# Substitutions in a nanobody against a HIRAN domain protein

The target is a HIRAN domain-containing protein from Erysipelotrichaceae, or possibly one domain of it: MNYITIVATHQFFGTDIFKVGQILTGVKEPENSYDSEAIKVVTESDVPCGYIANSVHTVAKGCHSAGRIYDSFENRVKMKVLFIVKNVVIAEIL

The starting nanobody has no well-defined placement on it: EVQLVESGGGLVQPGRSLTLSCAASGFLSDKTLLGWYRQAPGKQRELVAAIYEKKTDYADSVKGRFTISRDNAKNSIYLQMNSLRPEDTALYYCARNNKEGGEYYIVWGQGTQVTVSS

The two are predicted to dock like this:
């Protein structure tokens, strides 16, 4: 099972935009100047809502970092929101 | 300081239409993430509509009835609400993503009340 942590939601609309069972898309952002392994999270309508966590400080226990899954897909990967706890959103890569 | 001011709320009968407006004090661009939220008494605030570039997203309960739009030249965001129902009664908030001094934060308006009742 590939669990990931969605973070940086404060850069968007916080965690209020997410619902359990929601299908989201991770999109590689290789031009990201802060992280060459950045994966942006968008809704099914491509509205941005977060990033997949890629540091030891942000990746939740039992989750893979963005870097761990980066080479497992070409550009886009689907995920399903499993649970939302305050400022932590956990999803499963589909 | 960026500010958002909602207007256009009021009391309307079921089945009627209403347009909400939101005036922003800062410049808007296609890269500004904008949205409308609502909060009914005793319920949590929920997303109603969001817009980013030409992409829009809606809560299932309003799809086909509500339309978000923006006019960057007028620094304004709109919510067209058609076929209003009593369950649409809520305080409606405009929201935008903002970045200042390297810090991201969400700017909320004060809200405008929409009441759908006979």
């Amino acid at each position: 099972m590939n669990y990931i942590t969605i973070v940086a939601t404060h850069q968007f609309f916080g965690t209020d935009i997410f619902k359990v069972g929601q299908i989201l898309t991770g999109v590689k952002e290789p031009e990201n100047s802060y992280d060459s392994e950045a994966i942006k999270v968008v809704t099914e309508s491509d509205v941005p809502c977060g990033y997949i966590a890629n540091s030891v400080h942000t990746v939740a226990k039992g989750c893979h970092s963005a870097g761990r899954i980066y080479d497992s897909f070409e550009n886009r990967v689907k995920m399903k929101v499993l649970f939302i706890v305050k400022n932590v959103v956990i999803a499963e890569i589909l | 300081e960026v500010q958002l001011v909602e207007s256009g709320g009021g009391l309307v009968q079921p089945g009627r239409s209403l347009t909400l407006s939101c005036a922003a004090s800062g410049f808007l661009s296609d890269k500004t993430l904008l949205g409308w939220y609502r909060q009914a008494p005793g319920k949590q605030r929920e997303l109603v509509a969001a817009i980013y570039e030409k992409k829009t997203d809606y809560a299932d309960s309003v799809k086909g009835r509500f339309t978000i739009s923006r006019d960057n030249a007028k620094n304004s965001i709109y919510l067209q609400m058609n076929s209003l129902r009593p369950e649409d009664t809520a305080l409606y908030y405009c929201a935008r993503n903002n970045k200042e001094g390297g810090e991201y934060y969400i700017v909320w308006g004060q809200g405008t009340q929409v009441t759908v009742s006979s």

All structures and binding outcomes here are predictions, with no measurements behind them. Numbering is sequential along each chain, and every substitution is in the nanobody.

## Ala50Val and Tyr104Leu

What does valine in CDR2 do alongside leucine in CDR3?

Result: Predicted binding is reduced. Neither this mutant nor the start docks reliably, so contacts cannot explain why.

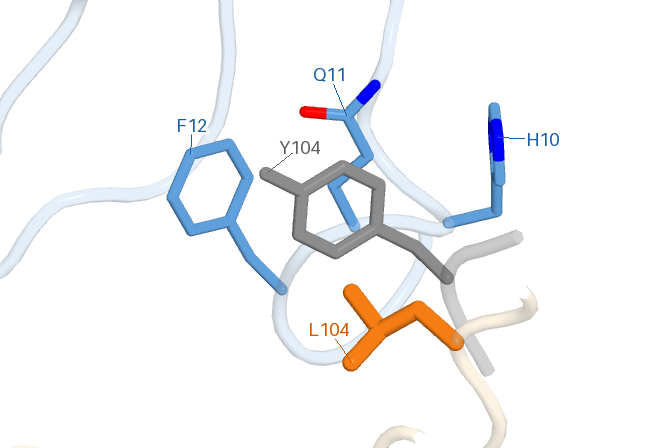
Tyr104Leu near target His10, Gln11 and Phe12, with the old side chain gray, the new one orange and target residues blue. Dashes in these pictures mark polar contacts in a single prediction; a bond that most other predictions lack is treated as absent in the text.

## Tyr52Arg and Asn97Asp

What about a positive charge in CDR2 and a negative one in CDR3?

Result: The calculation disfavors the pair, again without a dependable interface to interpret.

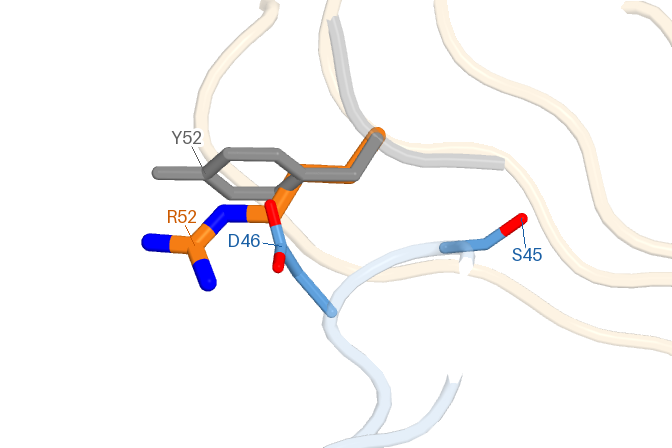
Tyr52Arg near target Ser45 and Asp46, with the old nanobody overlaid on the new pose.

## Gly35Glu and Ala95Asn

How do larger, polar residues fare in CDR1 and CDR3?

Result: The predicted effect is negative. Placement stays uncertain, and the start remains the best design so far.

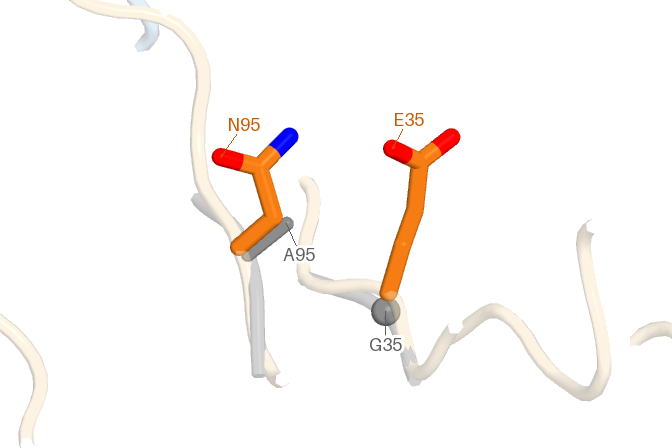
Gly35Glu and Ala95Asn, with the old nanobody overlaid on the new pose and no target residue close enough to draw.

## Leu34Ala and Ile106Arg

What if a CDR1 leucine shrinks while CDR3 gains an arginine?

Result: Predicted binding is improved, and both substitutions carry forward. A defined interface appears, where Arg106 hydrogen-bonds to the backbone of target Phe13 and Ala34 only grazes that residue. Arginine offers hydrogen-bond donors that isoleucine lacks, a plausible contribution, though the pair is tested together.

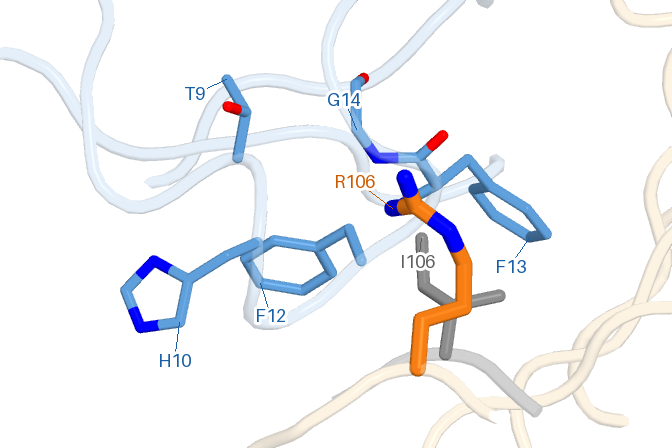
Ile106Arg near target His10, Phe12, Phe13 and Gly14.

## Leu28Ile, Leu33Val and Asn98Asp

What comes of conservative CDR1 changes plus an aspartate in CDR3?

Result: The calculation favors this mutant, now the best design so far. Val33 rests against target Phe12 and Phe13 as leucine did, while positions 28 and 98 still make no lasting contact. Hydrogen bonds from Tyr37 and Arg106 to target Phe13, and from Thr56 to target Ser45, disappear, so the contacts leave the gain unexplained.

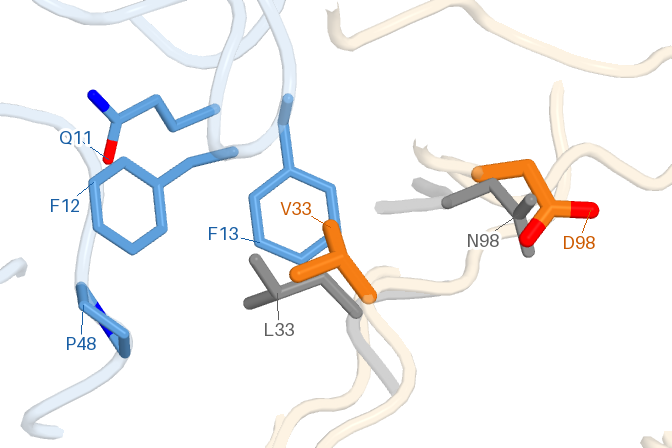
Leu33Val and Asn98Asp with target Gln11, Phe12, Phe13 and Pro48.

## Tyr52Leu, Asn97Asp and Arg106Thr

How does leucine in CDR2 combine with aspartate and threonine in CDR3?

Result: The combination is predicted to be very damaging, and docking becomes uncertain. Previously, Tyr52 lay against target Pro48, Asn97 hydrogen-bonded to the target backbone from His10 to Phe12, and Arg106 bonded to it at Phe12. Aspartate cannot donate hydrogen bonds as asparagine does, and threonine probably lacks arginine's reach.

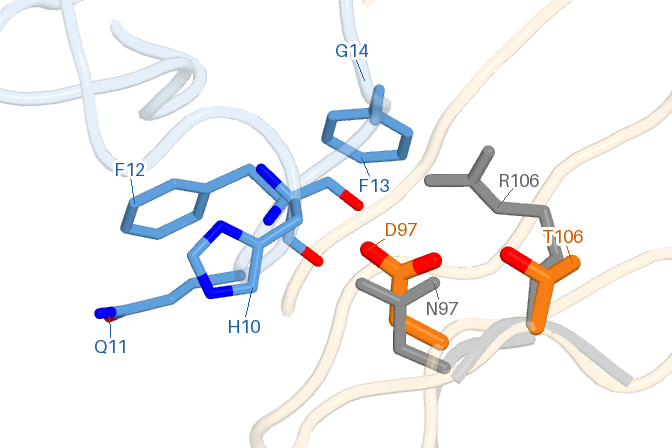
Asn97Asp and Arg106Thr overlaid on the earlier pose, beside target His10 through Gly14.

## Ala50Lys and Arg106Val

What happens when CDR2 gains a positive charge and CDR3 gives one up?

Result: Predicted binding is sharply reduced, with no clear placement. Ala50 and Arg106 both touched target Phe13. Lysine may crowd that ring, while valine cannot supply arginine's side-chain hydrogen bond.

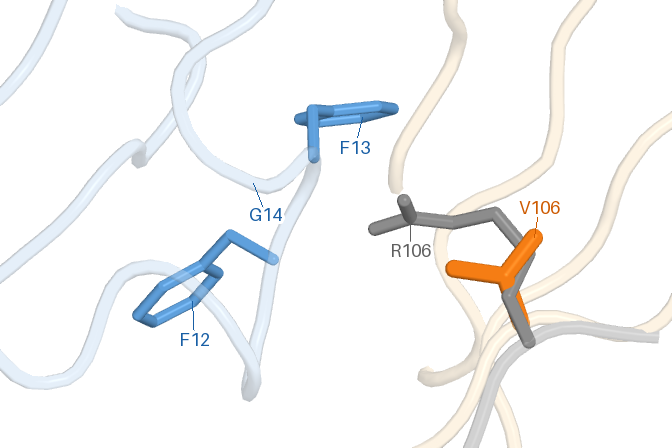
Arg106Val overlaid on the earlier pose, beside target Phe12, Phe13 and Gly14.

## Lys55Phe and Tyr104Gln

What if an aromatic ring is added in CDR2 and removed in CDR3?

Result: The exchange is predicted to be harmful. Phe55 keeps lysine's contacts with target Asp46 and Val47, but without a charge to complement the aspartate. Gln104 retains target Gln11 and loses His10. Either change might outweigh the regained hydrogen bonds to the target's Phe13 backbone.

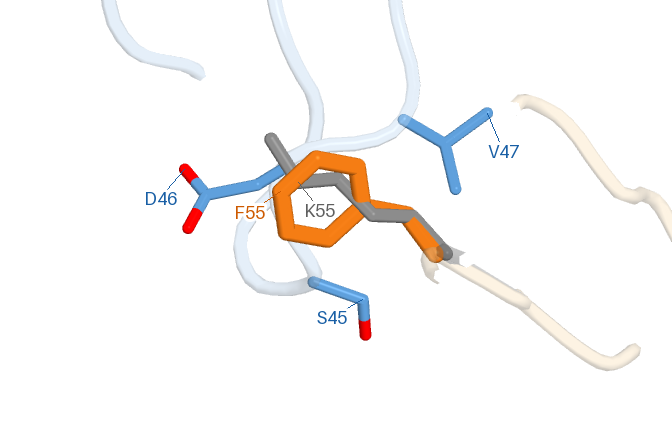
Lys55Phe beside target Ser45, Asp46 and Val47.

## Thr56Trp, Asp57Ser and Asn97Leu

How do tryptophan and serine in CDR2 fare with leucine in CDR3?

Result: They are strongly disfavored by the calculation, and the interface is no longer defined. Thr56 only brushed the target, but Asp57 hydrogen-bonded to target Thr43. Serine may not reach that far, and leucine's side chain cannot reproduce Asn97's bonds to the target backbone.

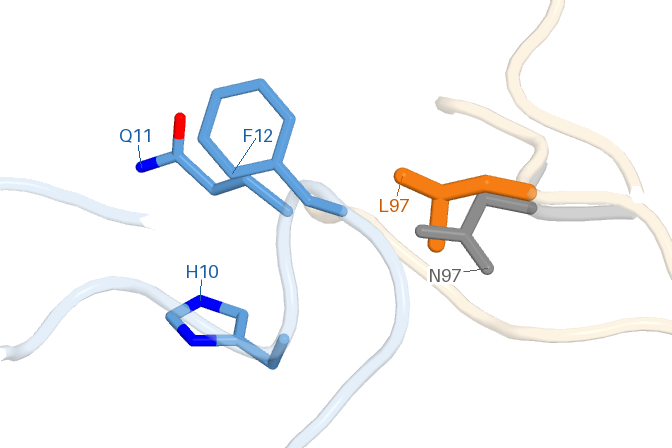
Asn97Leu overlaid on the earlier pose, beside target His10, Gln11 and Phe12.

## Lys55Thr, Asp57Arg and Arg106Ile

What follows from rearranging CDR2's charges and restoring isoleucine in CDR3?

Result: The predicted effect is strongly negative, with no reliable docking. Isoleucine removes Arg106's hydrogen-bonding group, threonine removes the charge beside target Asp46, and Arg57 may fit poorly where aspartate met target Thr43 and Val47.

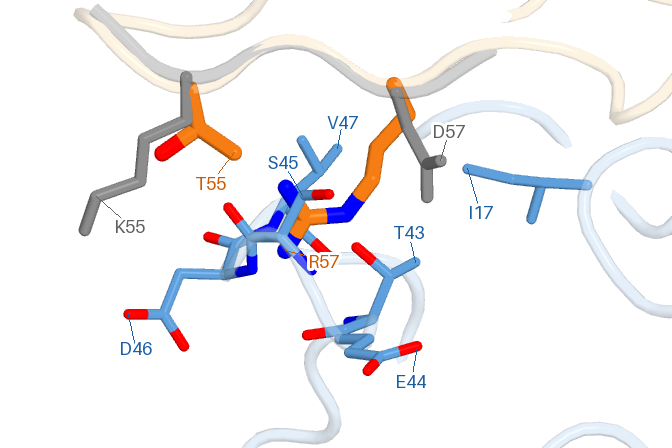
Asp57Arg and Lys55Thr overlaid on the earlier pose, near target Ile17 and Thr43 through Val47.

## Ala34Leu, Ile51Val and Tyr52Val

What if leucine returns to CDR1 and CDR2 takes two valines?

Result: Predicted binding is essentially unchanged, and the mutant is not kept. Positions 34 and 51 still only graze target Phe13. Val52 keeps target Pro48 and adds Phe13, suggesting that a ring is dispensable here.

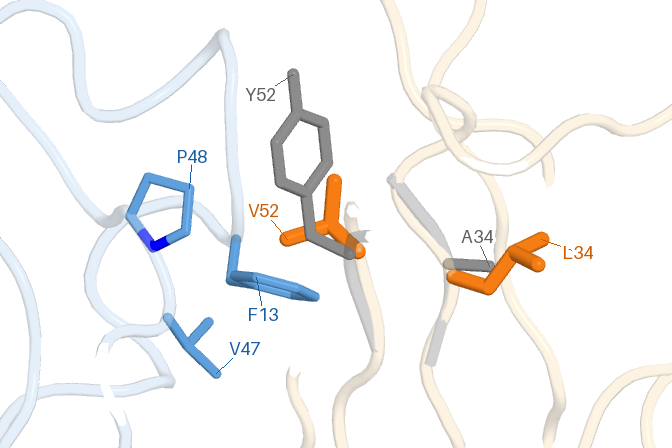
Tyr52Val and Ala34Leu with target Phe13, Val47 and Pro48.

## Tyr104His and Arg106Ala

How does CDR3 respond to two smaller side chains?

Result: Predicted binding is greatly reduced, and the nanobody has no settled position. Tyr104 leaned on target His10 and Gln11, which histidine may cover less well. Alanine has neither the length nor the donors with which Arg106 engaged target Phe12 and Phe13.

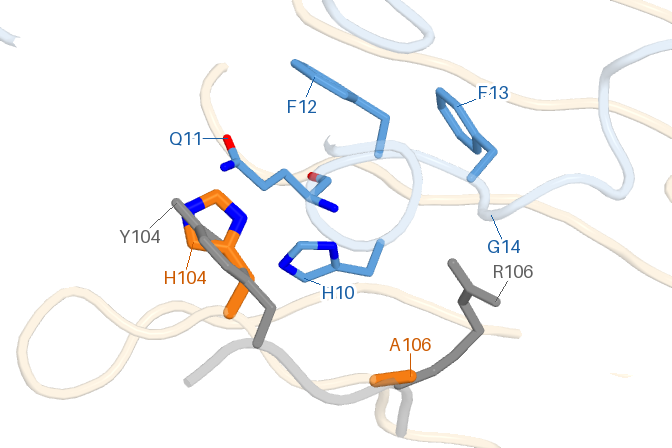
Tyr104His and Arg106Ala overlaid on the earlier pose, beside target His10 through Gly14.

## Val33Leu, Tyr52Leu and Asn97Ser

What do leucines in CDR1 and CDR2 do with serine in CDR3?

Result: This set is predicted to be very harmful, leaving placement uncertain. Leu33 sat against target Phe12 and Phe13 in an earlier design, so suspicion falls elsewhere. Serine may be too short for Asn97's bonds to the target backbone, or Leu52 may sit awkwardly on target Pro48.

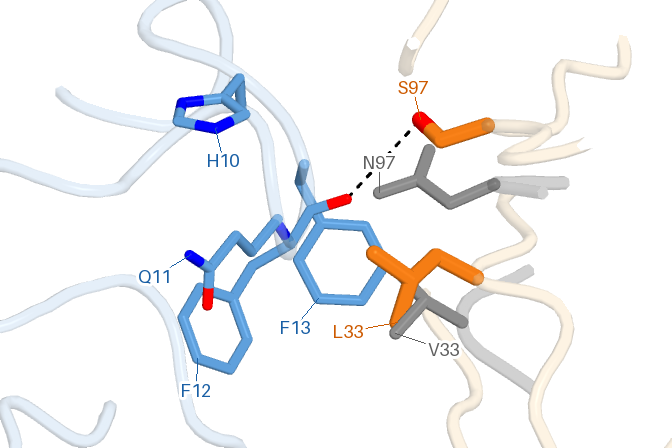
Val33Leu and Asn97Ser near target His10 through Phe13.

## Val33Trp and Lys55Trp

What about tryptophan in both CDR1 and CDR2?

Result: The calculation heavily disfavors the pair and finds no dependable interface. Val33 lay against target Phe12 and Phe13, and Lys55 against target Asp46 and Val47. Docking survived phenylalanine at 55, so crowding at 33 seems plausible, though neither tryptophan is tested alone.

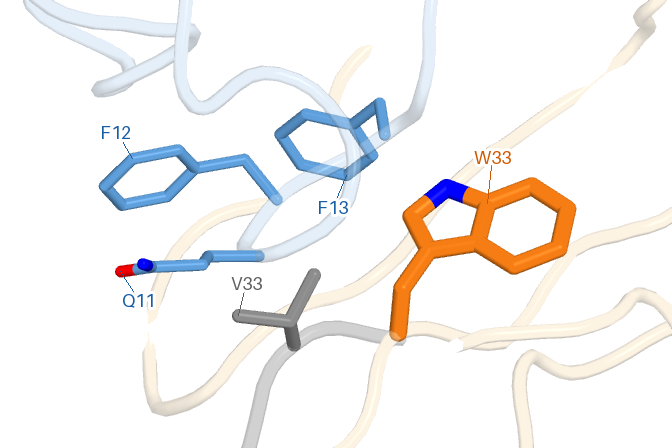
Val33Trp near target Gln11, Phe12 and Phe13.

## Val33Gly and Thr56Asn

How does glycine in CDR1 pair with asparagine in CDR2?

Result: The pair is predicted to be harmless, but is not carried forward. Gly33 only skims the target rings that valine pressed against, and position 56 still brushes target Ser45 and Val47. New contacts, including Tyr37's hydrogen bond to the target's Phe13 backbone, may compensate.

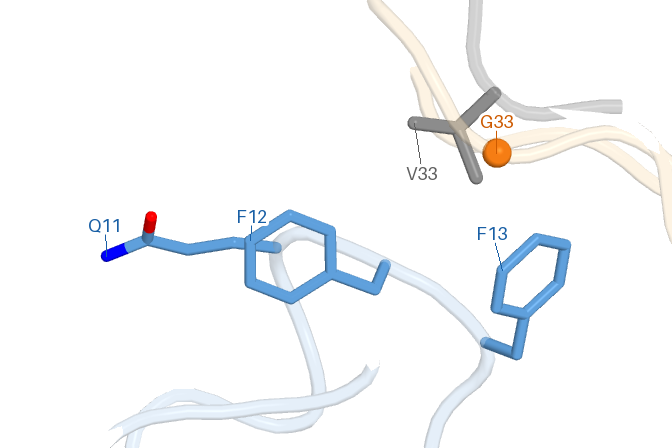
Val33Gly near target Gln11, Phe12 and Phe13.

## Val33Asn and Ile51Trp

What if position 33 turns polar and CDR2 gains bulk?

Result: The combination is predicted to be tolerated, leaving the best design so far in place. Asn33 makes no lasting contact, Trp51 grazes target Phe13 as isoleucine did, and Asn97 loses its bond to target His10. Framework gains, including a salt bridge from Glu46 to target Lys19, may offset the losses.

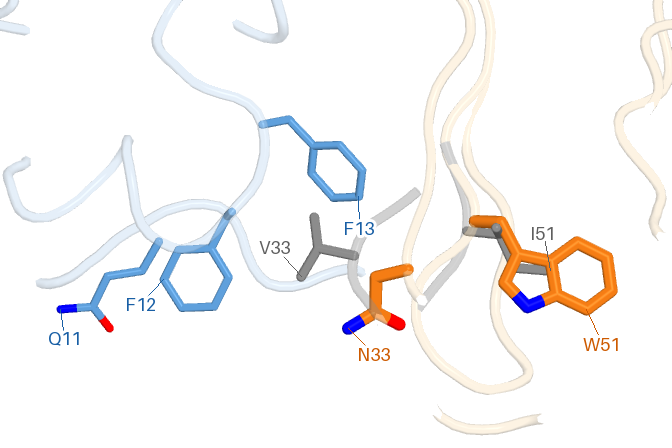
Val33Asn and Ile51Trp with target Gln11, Phe12 and Phe13.

## Val33Ala and Glu103Arg

What does alanine in CDR1 do alongside a charge reversal in CDR3?

Result: The pair is predicted to be advantageous and is kept. Ala33 retains contact with target Phe12 and Phe13, while position 103 has no steady partner before or after. Asn97 loses its bonds to target His10 and Phe12, but Tyr37 bonds to the target's Phe13 backbone, Leu47 meets that residue, and Asp57 reaches target Ser45. The smaller alanine may let the framework settle closer, though the charge reversal could also matter.

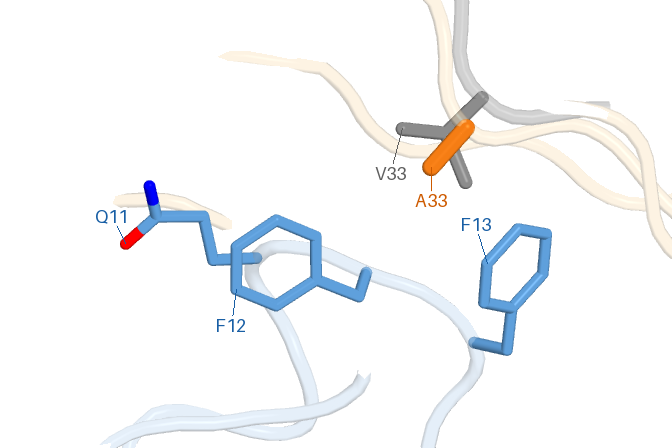
Val33Ala near target Gln11, Phe12 and Phe13.

## What this target wants from a binder

The Val33Ala and Glu103Arg mutant is the best overall, with predicted binding greatly improved over the start. Relative to that sequence, it carries Leu28Ile, Leu33Ala, Leu34Ala, Asn98Asp, Glu103Arg and Ile106Arg.

Final design: EVQLVESGGGLVQPGRSLTLSCAASGFISDKTAAGWYRQAPGKQRELVAAIYEKKTDYADSVKGRFTISRDNAKNSIYLQMNSLRPEDTALYYCARNDKEGGRYYRVWGQGTQVTVSS

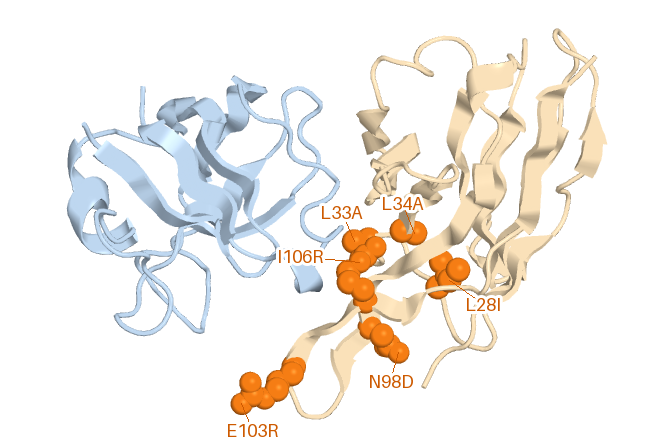
The whole final complex, with the target pale blue, the nanobody pale orange and side chains that differ from the start as orange spheres.

The predictions favor hydrogen-bond donors facing the target backbone: Asn97 at Gln11, Arg106 at Phe12 and framework Tyr37 at Phe13. Every mutant replacing Asn97 or Arg106 is disfavored, although each also carries other substitutions.

Around target Phe13, they favor nonpolar contact from small Ala33 and Ala50 and from framework Leu47. Position 52 covers target Pro48 with either tyrosine or valine. Polar and charged residues complete the modelled interface: Arg45 forms a salt bridge with target Asp16, Lys55 lies against target Asp46, Asp57 hydrogen-bonds to target Thr43, and Tyr104 rests on target Gln11.

Judging from combined substitutions, the predictions argue against tryptophan at 33, lysine at 50, and replacing Lys55, Asp57 or Tyr104. Most consistently, they favor keeping asparagine at 97 and arginine at 106.